Q: The starting design is an antibody Fv against a YCII-related domain-containing protein from Pleosporomycetidae.

Target: MASTSAAPLQEWLVIVPDHSGVLHKRLAARPKHLEGLKADRDDMWLWGGAMLEEPIKEGDTNPPKMAGSACLIGAKTREEVVEKLKNDVYVKEGVWNLDEVKIIPFKSALRKAL

Starting design: VH: QVQLQESGPGLVKPSETLSLTCTVSGFSGSDYYDHWVRQAPGKGLEWLGVIIHDLGRIYNTPFTSRLTISVDTSKNQFSLKLSSVTAADTAVYYCARGLSFYPEHWGQGTLVTVSS VL: EIVLTQSPDFQSVTPKEKVTITCRASQSVEDYLHWYQQKPDQSPKLLIKHATELESGIPSRFSGSGSGTDFTLTINSLEAEDAATYYCQQFHDLPLTFGQGTKLEIK

Folding the sequences together gives this model.
């Protein structure tokens, strides 16, 4: 059987800082953001999370001071990644600063849960 | 249909701890903000705090030393404990759930009276 | 803390008239402002999201406008069932705050 004609998925490391002073907007939009990620293909969001201004302190029950996102996206092209980021609620709500985004082809070696 | 129901004692003695539980049914999803809001008789709405399941808790400033909000995801419940109560804490207490920082689905409220 | 001041505190109104309620924020909340309706002995009900977006299931006679510091809730052609207390709420800054409320009664 001939292999598929579609390009294989590539891993893309994405680092997108938030705009200055928008933590409240990020917290307000976060549920919609996460809902959007869960509606995407199973092989699109390989891992992701919030970048923090400082490490989480033991015993602190406050939400961490989030300052951006880092994630690994499965996509065929860089352009597919850009389009996905542009349509995220975090862009609509002024959270992500896409002018400062980094999108880097990536090759995973290790993944473990903490 | 999403339903929230407050439960707990309607009468609490001064200096004791007010404790309420909110049970949620008819809601699908896992990323939600759980709020407590209160309303003293004849007064307006006062936001007490929110628990964000995987991030932490945010309490209104006057309550930071007395308020604890917790969650039991296995029972689809979240709770309120307010310590060292006085008559000023007499109010109808509402639980609420939303997909953002604002209450969307409200319980019907439960009156808690602080009296000797 | 952002203070929301509503006007008027109370208004006696005649059915079918247009009603306007205002909410002024002590600093800009952009469009991060909601309106709630609370009928007697009931829990609050969300009417308007983000200053202008009508919540699903809410009659079209309700509308919201404004941004920044000055907001308006309008009821075009009041119905008797609209007798209630109305609250604005901001979620731009913590803590979340509500206006003091505007009570509408039917004449």
């Amino acid at each position: 059987m001939a292999s598929t004609s579609a390009a294989p998925l590539q891993e893309w490391l994405v680092i997108v800082p938030d705009h200055s002073g928008v933590l409240h907007k990020r917290l307000a939009a976060r549920p919609k953001h996460l809902e959007g990620l869960k509606a995407d293909r199973d092989d699109m969001w390989l891992w992701g999370g919030a970048m923090l201004e400082e490490p989480i302190k033991e015993g602190d029950t406050n939400p961490p001071k989030m300052a951006g996102s880092a994630c690994l996206i499965g996509a065929k092209t860089r352009e597919e990644v850009v389009e996905k980021l542009k349509n995220d609620v975090y862009v609509k709500e002024g959270v992500w600063n896409l002018d400062e985004v980094k999108i880097i082809p990536f090759k995973s070696a290790l993944r473990k849960a903490l | 249909q999403v339903q929230l129901q407050e439960s707990g004692p309607g009468l609490v003695k001064p200096s004791e701890t007010l404790s309420l539980t909110c049970t949620v049914s008819g809601f699908s999803g896992s990323d939600y903000y759980d709020h407590w809001v209160r309303q003293a008789p004849g007064k307006g709405l006062e936001w007490l705090g929110v628990i964000i399941h995987d991030l932490g808790r945010i309490y209104n400033t006057p309550f930071t030393s007395r308020l604890t909000i917790s969650v039991d995801t296995s029972k689809n419940q979240f709770s309120l404990k307010l310590s060292s109560v006085t008559a000023a804490d007499t109010a109808v207490y509402y639980c609420a759930r939303g997909l953002s920082f604002y209450p969307e689905h409200w319980g019907q409220g439960t009156l808690v009276t602080v009296s000797s | 803390e952002i203070v929301l001041t509503q006007s008027p505190d109370f208004q006696s109104v005649t059915p079918k008239e247009k009603v306007t309620i205002t909410c002024r924020a002590s600093q800009s909340v952009e469009d991060y402002l909601h309106w709630y309706q609370q009928k007697p002995d009931q829990s609050p009900k969300l009417l308007i999201k983000h200053a202008t977006e009508l919540e699903s299931g809410i009659p079209s006679r309700f509308s919201g406008s404004g941004s920044g510091t000055d907001f308006t809730l309008t009821i075009n052609s009041l119905e008797a069932e609209d007798a209630a207390t109305y609250y604005c709420q901001q979620f731009h800054d913590l803590p979340l705050t509500f206006g003091q409320g505007t009570k509408l009664e039917i004449k």

How does it sit?

A: All structures and binding effects here are computed, not measured. H: and L: mark the binder's heavy and light chains, each numbered sequentially, and unprefixed residues belong to the target.

The heavy chain covers a helical surface including Leu27, Pro31 and Leu34, forms salt bridges to Arg30 and Lys38, and reaches the target loop around Pro63 with CDR-H2. The light chain meets His24, Lys25, Ala28 and Glu93.

Q: The first candidate is H:Y33N/H:L55F/H:L99F. What do those residues touch, and how does it fare?

A: H:Tyr33 lies against Leu27 and Pro31 and hydrogen-bonds to the Leu27 backbone. H:Leu55 nestles among Arg30, Pro63, Pro64 and Met66, while H:Leu99 grazes Pro31. The candidate scores far below the start, which remains the incumbent, the best design so far. No reliable pose emerges, and the blame cannot be assigned to one edit.

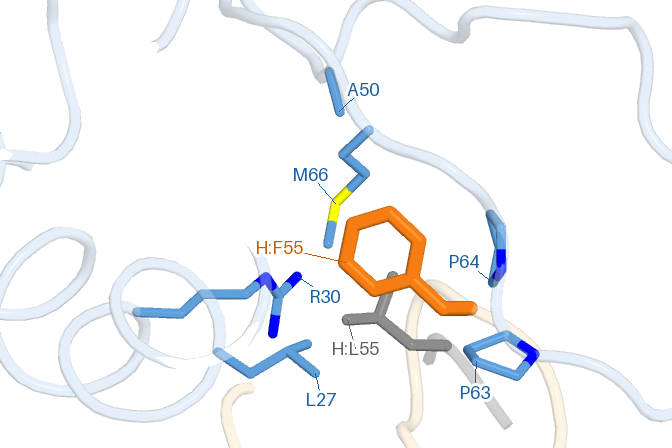
H:L55F among target Arg30, Pro63, Pro64 and Met66, with the old side chain gray, the new one orange and target residues blue. Throughout, dashed lines are the polar contacts of just the one model drawn; the text goes by what most predictions agree on, which may be fewer bonds.

Q: What about H:Y33Q/H:R57S/L:H92S?

A: Besides H:Tyr33 on the helix, this replaces H:Arg57, whose backbone bonds to that of Thr61, and L:His92, which rests on His24. The predicted loss is large. The pose is too uncertain to read; losing the tyrosine may matter, but these edits do not isolate it.

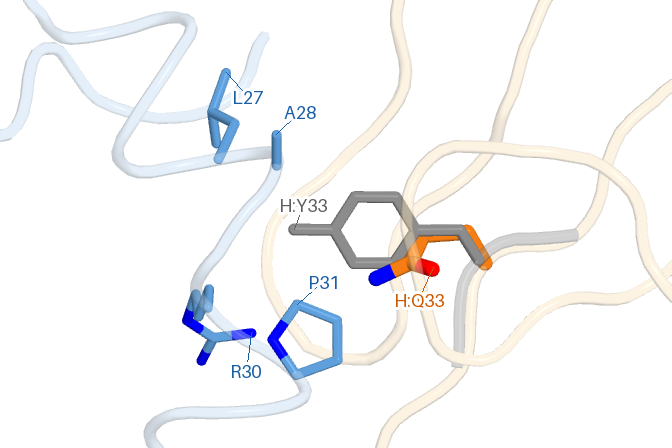
H:Y33Q beside target Leu27, Ala28, Arg30 and Pro31.

Q: In CDR-H1, H:Asp31 touches Leu34 and forms the salt bridge to Lys38. What does H:D31F do?

A: It is predicted to improve binding and becomes the incumbent. The phenylalanine lies across Pro31, Leu34 and Glu35, and both its backbone and that of H:Ser30 hydrogen-bond to Glu35. Covering this largely nonpolar patch probably outweighs losing the salt bridge, which competes with water, along with the light-chain contacts to Glu93 and Ala28.

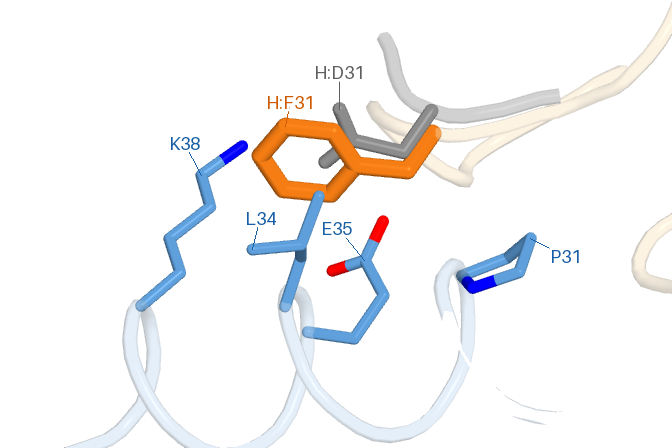
H:D31F with target Pro31, Leu34, Glu35 and Lys38.

Q: And H:Y33W, which enlarges the ring lying on Leu27 and Pro31?

A: That candidate is much less likely to bind, by the model, and has no dependable pose. Aromatic character alone seems insufficient: tryptophan has a different shape and lacks the hydroxyl that can bond to the Leu27 backbone.

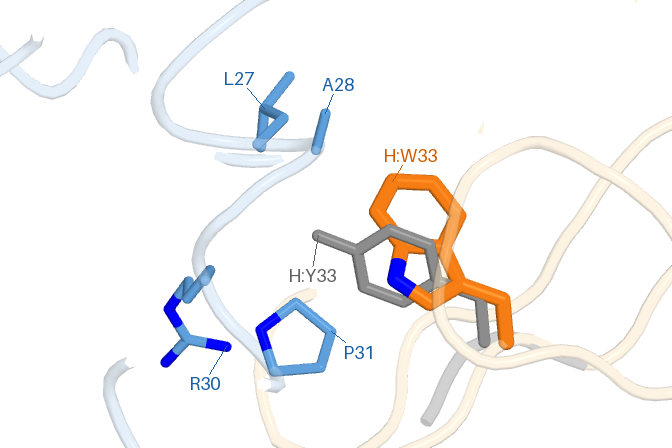
H:Y33W near target Leu27, Ala28, Arg30 and Pro31.

Q: H:L55I alters the leucine between Arg30 and the loop residues Pro63, Pro64 and Met66. How does it compare?

A: It scores about level with the incumbent, so leucine stays. Isoleucine keeps those neighbours except Pro64, and L:Tyr32 regains its hydrogen bond to Glu93. The site appears to accept different branching in an aliphatic side chain of the same size.

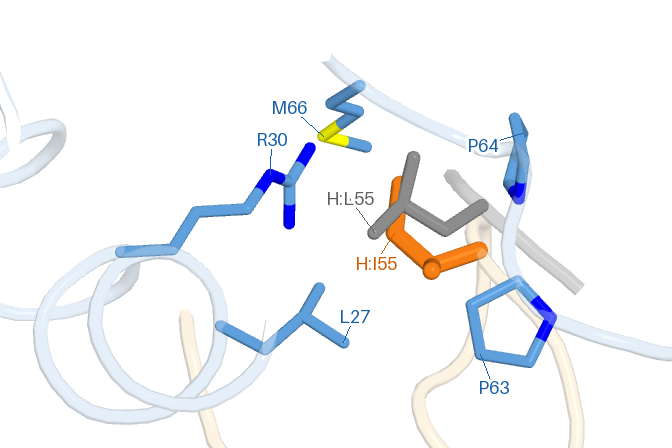
H:L55I amid target Arg30, Pro63, Pro64 and Met66.

Q: What happens with L:H92G, which removes the CDR-L3 side chain resting on His24?

A: It gives a predicted gain and is carried forward with H:D31F. Glycine only brushes His24, but the neighbouring L:Phe91 now settles against His24 and Ala28. Removing the histidine may give the loop room or flexibility to seat that ring, so a smaller residue can help through its neighbour.

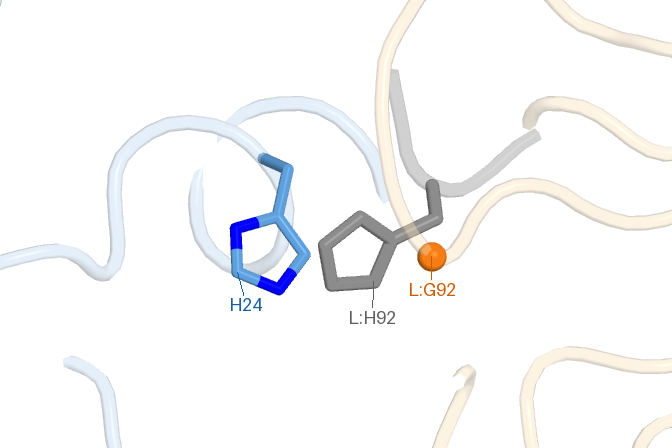
L:H92G next to target His24.

Q: H:Gly29 makes only glancing contact with Glu35. What comes of H:G29H?

A: Predicted binding is essentially unchanged, and the edit is not kept. Histidine likewise just skims Glu35, suggesting that there is space for a side chain here but little for this one to engage.

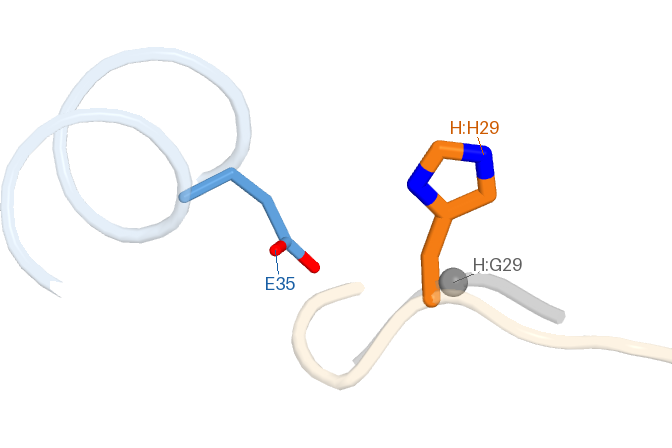
H:G29H alongside target Glu35.

Q: How does H:L55Y fare, replacing the leucine that touches Arg30, Pro63, Pro64 and Met66?

A: It is predicted to bind far worse. Tyrosine touches the same residues, while His24 trades its contact with L:Phe91 for one with L:Tyr32. Those contacts do not explain so large a drop. Possibly the bulkier, rigid ring fits poorly between helix and loop, where leucine and isoleucine are both accommodated.

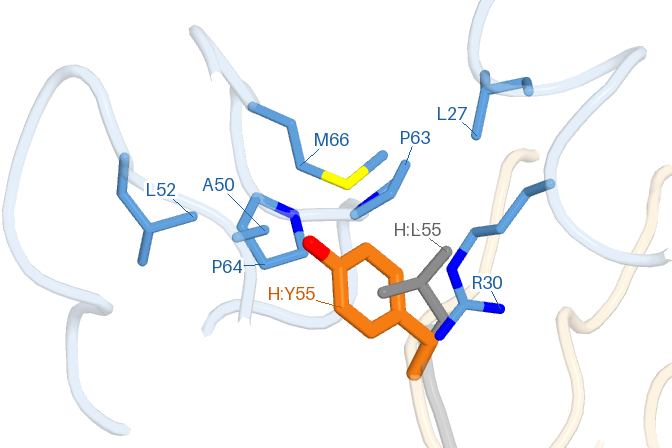
H:L55Y surrounded by target Leu27, Arg30, Pro63, Pro64 and Met66.

Q: In the incumbent, L:Phe91 leans on His24 and Ala28. What is the effect of L:F91N?

A: The edit is predicted to impair binding severely. Asparagine scarcely reaches Ala28, and H:Ser100 loses its hydrogen bond to the Ala28 backbone. The ring probably supplies nonpolar surface that a small amide cannot, and it may also help position CDR-H3.

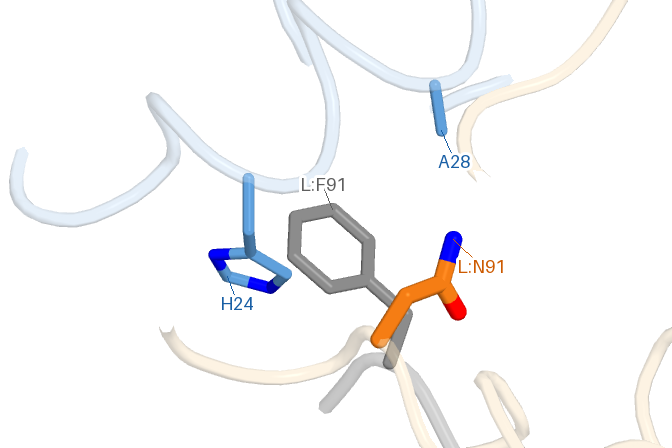
L:F91N with target His24 and Ala28.

Q: What about H:L55F/H:G56A/L:Y32T?

A: H:Leu55 sits between Arg30 and the target loop, H:Gly56 lightly touches Thr61, Asn62 and Pro63, and L:Tyr32 lies against Lys25. The combination scores far below the incumbent.

H:Phe55 keeps Arg30, Pro64 and Met66 but loses Pro63, H:Ala56 meets Pro64, and L:Thr32 has no lasting contact. H:Tyr59 reaches Thr61 and L:Leu94 reaches Pro63, but the H:Arg57 backbone bond and the L:Phe91 packing disappear. Added bulk in CDR-H2 may shift the interface, though the light-chain edit could also contribute.

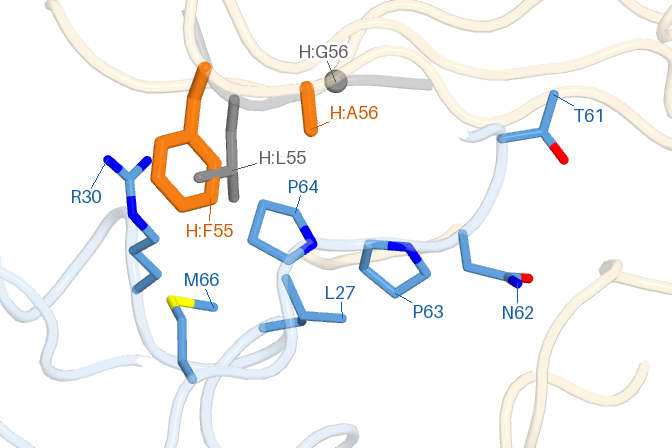
H:L55F/H:G56A near target Arg30, Thr61, Asn62, Pro63, Pro64 and Met66.

Q: And H:G56N alone, at that glycine beside Thr61, Asn62 and Pro63?

A: It brings a large predicted loss, with no trustworthy pose to inspect. Glycine can approach closely and adopt backbone angles that most residues disfavor, and either property could matter against this loop.

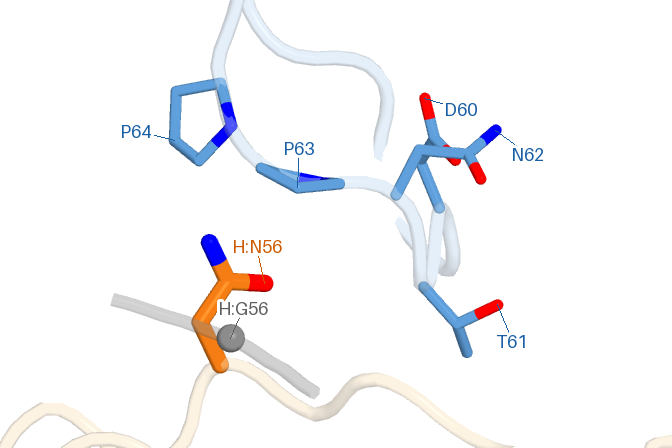
H:G56N by the target loop from Asp60 to Pro64.

Q: H:Tyr102 in CDR-H3 has no consistent contact with the target. What does H:Y102D do?

A: It scores above the incumbent and takes its place. Aspartate makes no consistent contact either, while H:Leu55 loses Met66 and L:Phe91 eases off His24 and Ala28. The contacts do not explain the gain; an effect on loop shape or overall charge is only a guess.

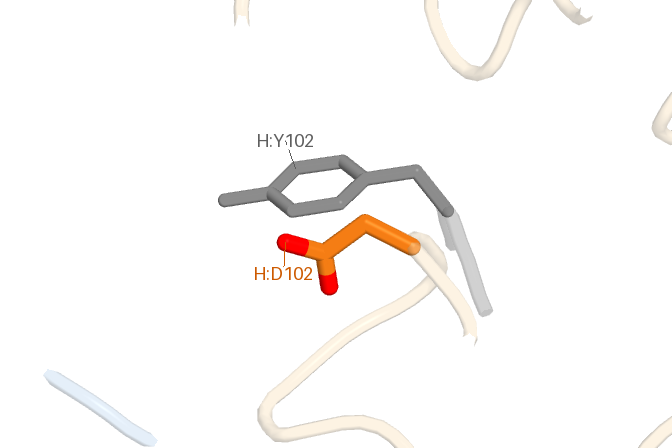
H:Y102D, with no target residue near enough to draw.

Q: How does H:H53F/H:I58V/H:D102F compare?

A: H:Ile58 rests on Pro63, whereas H:His53 and H:Asp102 have no persistent target partner. This candidate is predicted to bind worse and is dropped. H:Phe53 reaches Leu34, H:Val58 retains Pro63, and H:Phe102 finds no partner. Contacts form with Met66 and Lys25, but H:Phe101 loses Ala28 and L:Tyr32 loses its bond to Glu93. Restoring a ring at heavy position 102 may undo the aspartate's benefit, though the edits are not separated.

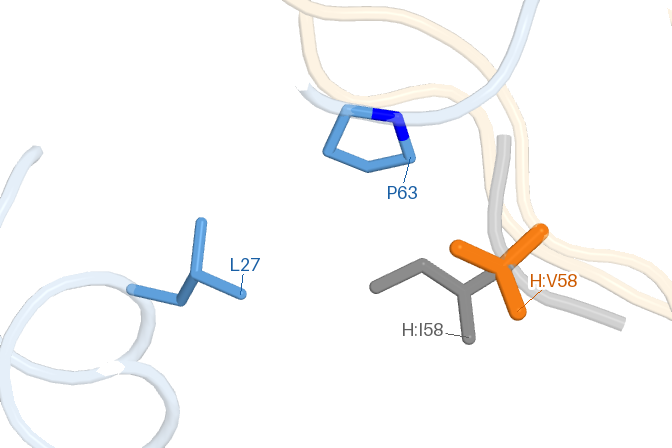
H:I58V with target Leu27 and Pro63.

Q: H:Arg57 lies against Thr61, and their backbones share a hydrogen bond. What follows from H:R57T?

A: There is no clear predicted gain or loss, so arginine stays. Threonine preserves the backbone bond and adds hydrogen bonding to Thr61. The shared backbone pairing may be what matters, with the new bonds merely replacing bonds to water.

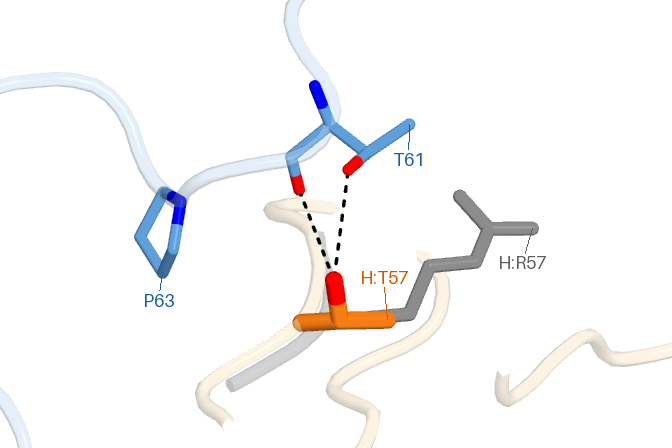
H:R57T beside target Thr61 and Pro63.

Q: What about H:L55I/L:V29I/L:A51T?

A: H:Leu55 now touches Arg30, Pro63 and Pro64, while neither L:Val29 nor L:Ala51 steadily meets the target. The candidate is more likely to bind, by the model, and all three edits are kept.

H:Ile55 holds Arg30 and Pro63, and the new light-chain residues still make no regular contact. Elsewhere, H:Ser100 gains Pro31 and L:Tyr32 gains Lys25. Since H:L55I alone is neutral in an earlier incumbent, the light-chain edits may adjust the loops indirectly, but no single edit can take the credit.

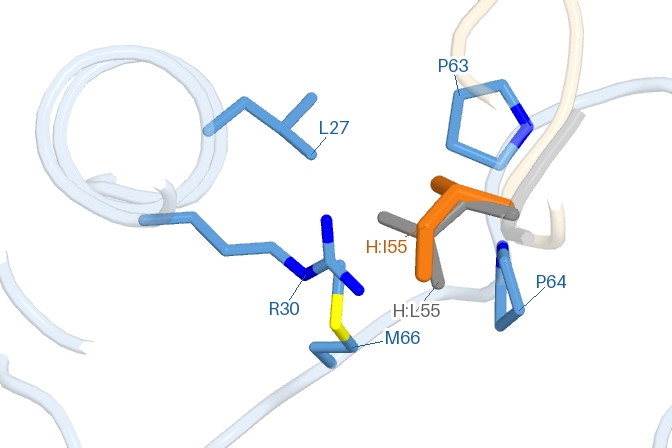
H:L55I with target Leu27, Arg30, Pro63, Pro64 and Met66.

Q: H:Tyr33 still covers Leu27 and Pro31 and bonds to the Leu27 backbone. How does H:Y33V fare?

A: It is predicted to bind much worse, so the incumbent stands. Valine makes no stable contact, although H:Ile52 picks up Leu27 and H:Ile55 picks up Met66. Valine is probably too short. Like asparagine, glutamine and tryptophan, it lacks tyrosine's pairing of a ring with a hydroxyl.

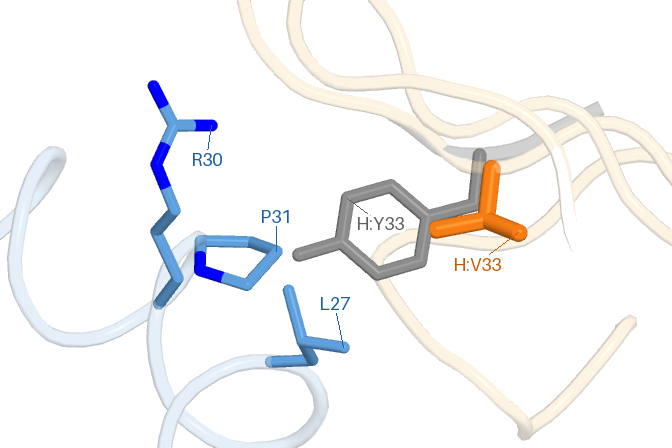
H:Y33V near target Leu27, Arg30 and Pro31.

Q: Which design is best overall?

A: The one carrying H:D31F/H:L55I/H:Y102D/L:V29I/L:A51T/L:H92G. It scores far above the start, and its interface is predicted with confidence.

Final design: VH: QVQLQESGPGLVKPSETLSLTCTVSGFSGSFYYDHWVRQAPGKGLEWLGVIIHDIGRIYNTPFTSRLTISVDTSKNQFSLKLSSVTAADTAVYYCARGLSFDPEHWGQGTLVTVSS VL: EIVLTQSPDFQSVTPKEKVTITCRASQSIEDYLHWYQQKPDQSPKLLIKHTTELESGIPSRFSGSGSGTDFTLTINSLEAEDAATYYCQQFGDLPLTFGQGTKLEIK

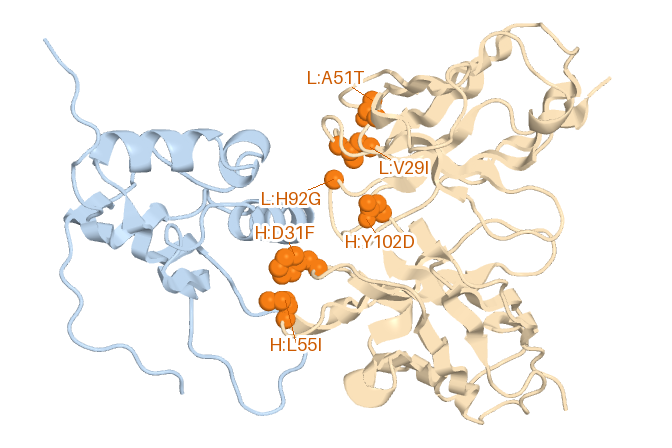
The whole final complex, with the target pale blue, the binder pale orange and side chains that differ from the start as orange spheres.

Q: What does this target want from a binder?

A: On the helix, the predictions favor well-fitted aromatic rings: H:Tyr33 on Leu27 and Pro31 with its hydrogen bond, H:Phe31 across Pro31, Leu34 and Glu35, and L:Phe91 at Ala28, with a small L:Gly92 whose backbone bonds to His24. H:Ser100, H:Phe101, L:Tyr32 and the L:Glu30 salt bridge to Lys25 also line this surface, though no candidate tests them singly.

At the target loop, they favor leucine or isoleucine at heavy position 55, glycine at 56, and a backbone bond from 57 to Thr61, which arginine and threonine both supply. Away from direct contact, aspartate is preferred to tyrosine at heavy position 102, for unclear reasons.

They argue against replacing H:Tyr33, putting a ring at heavy position 55, adding a side chain at 56, or making light position 91 small and polar. Extra contacts alone do not ensure a predicted gain.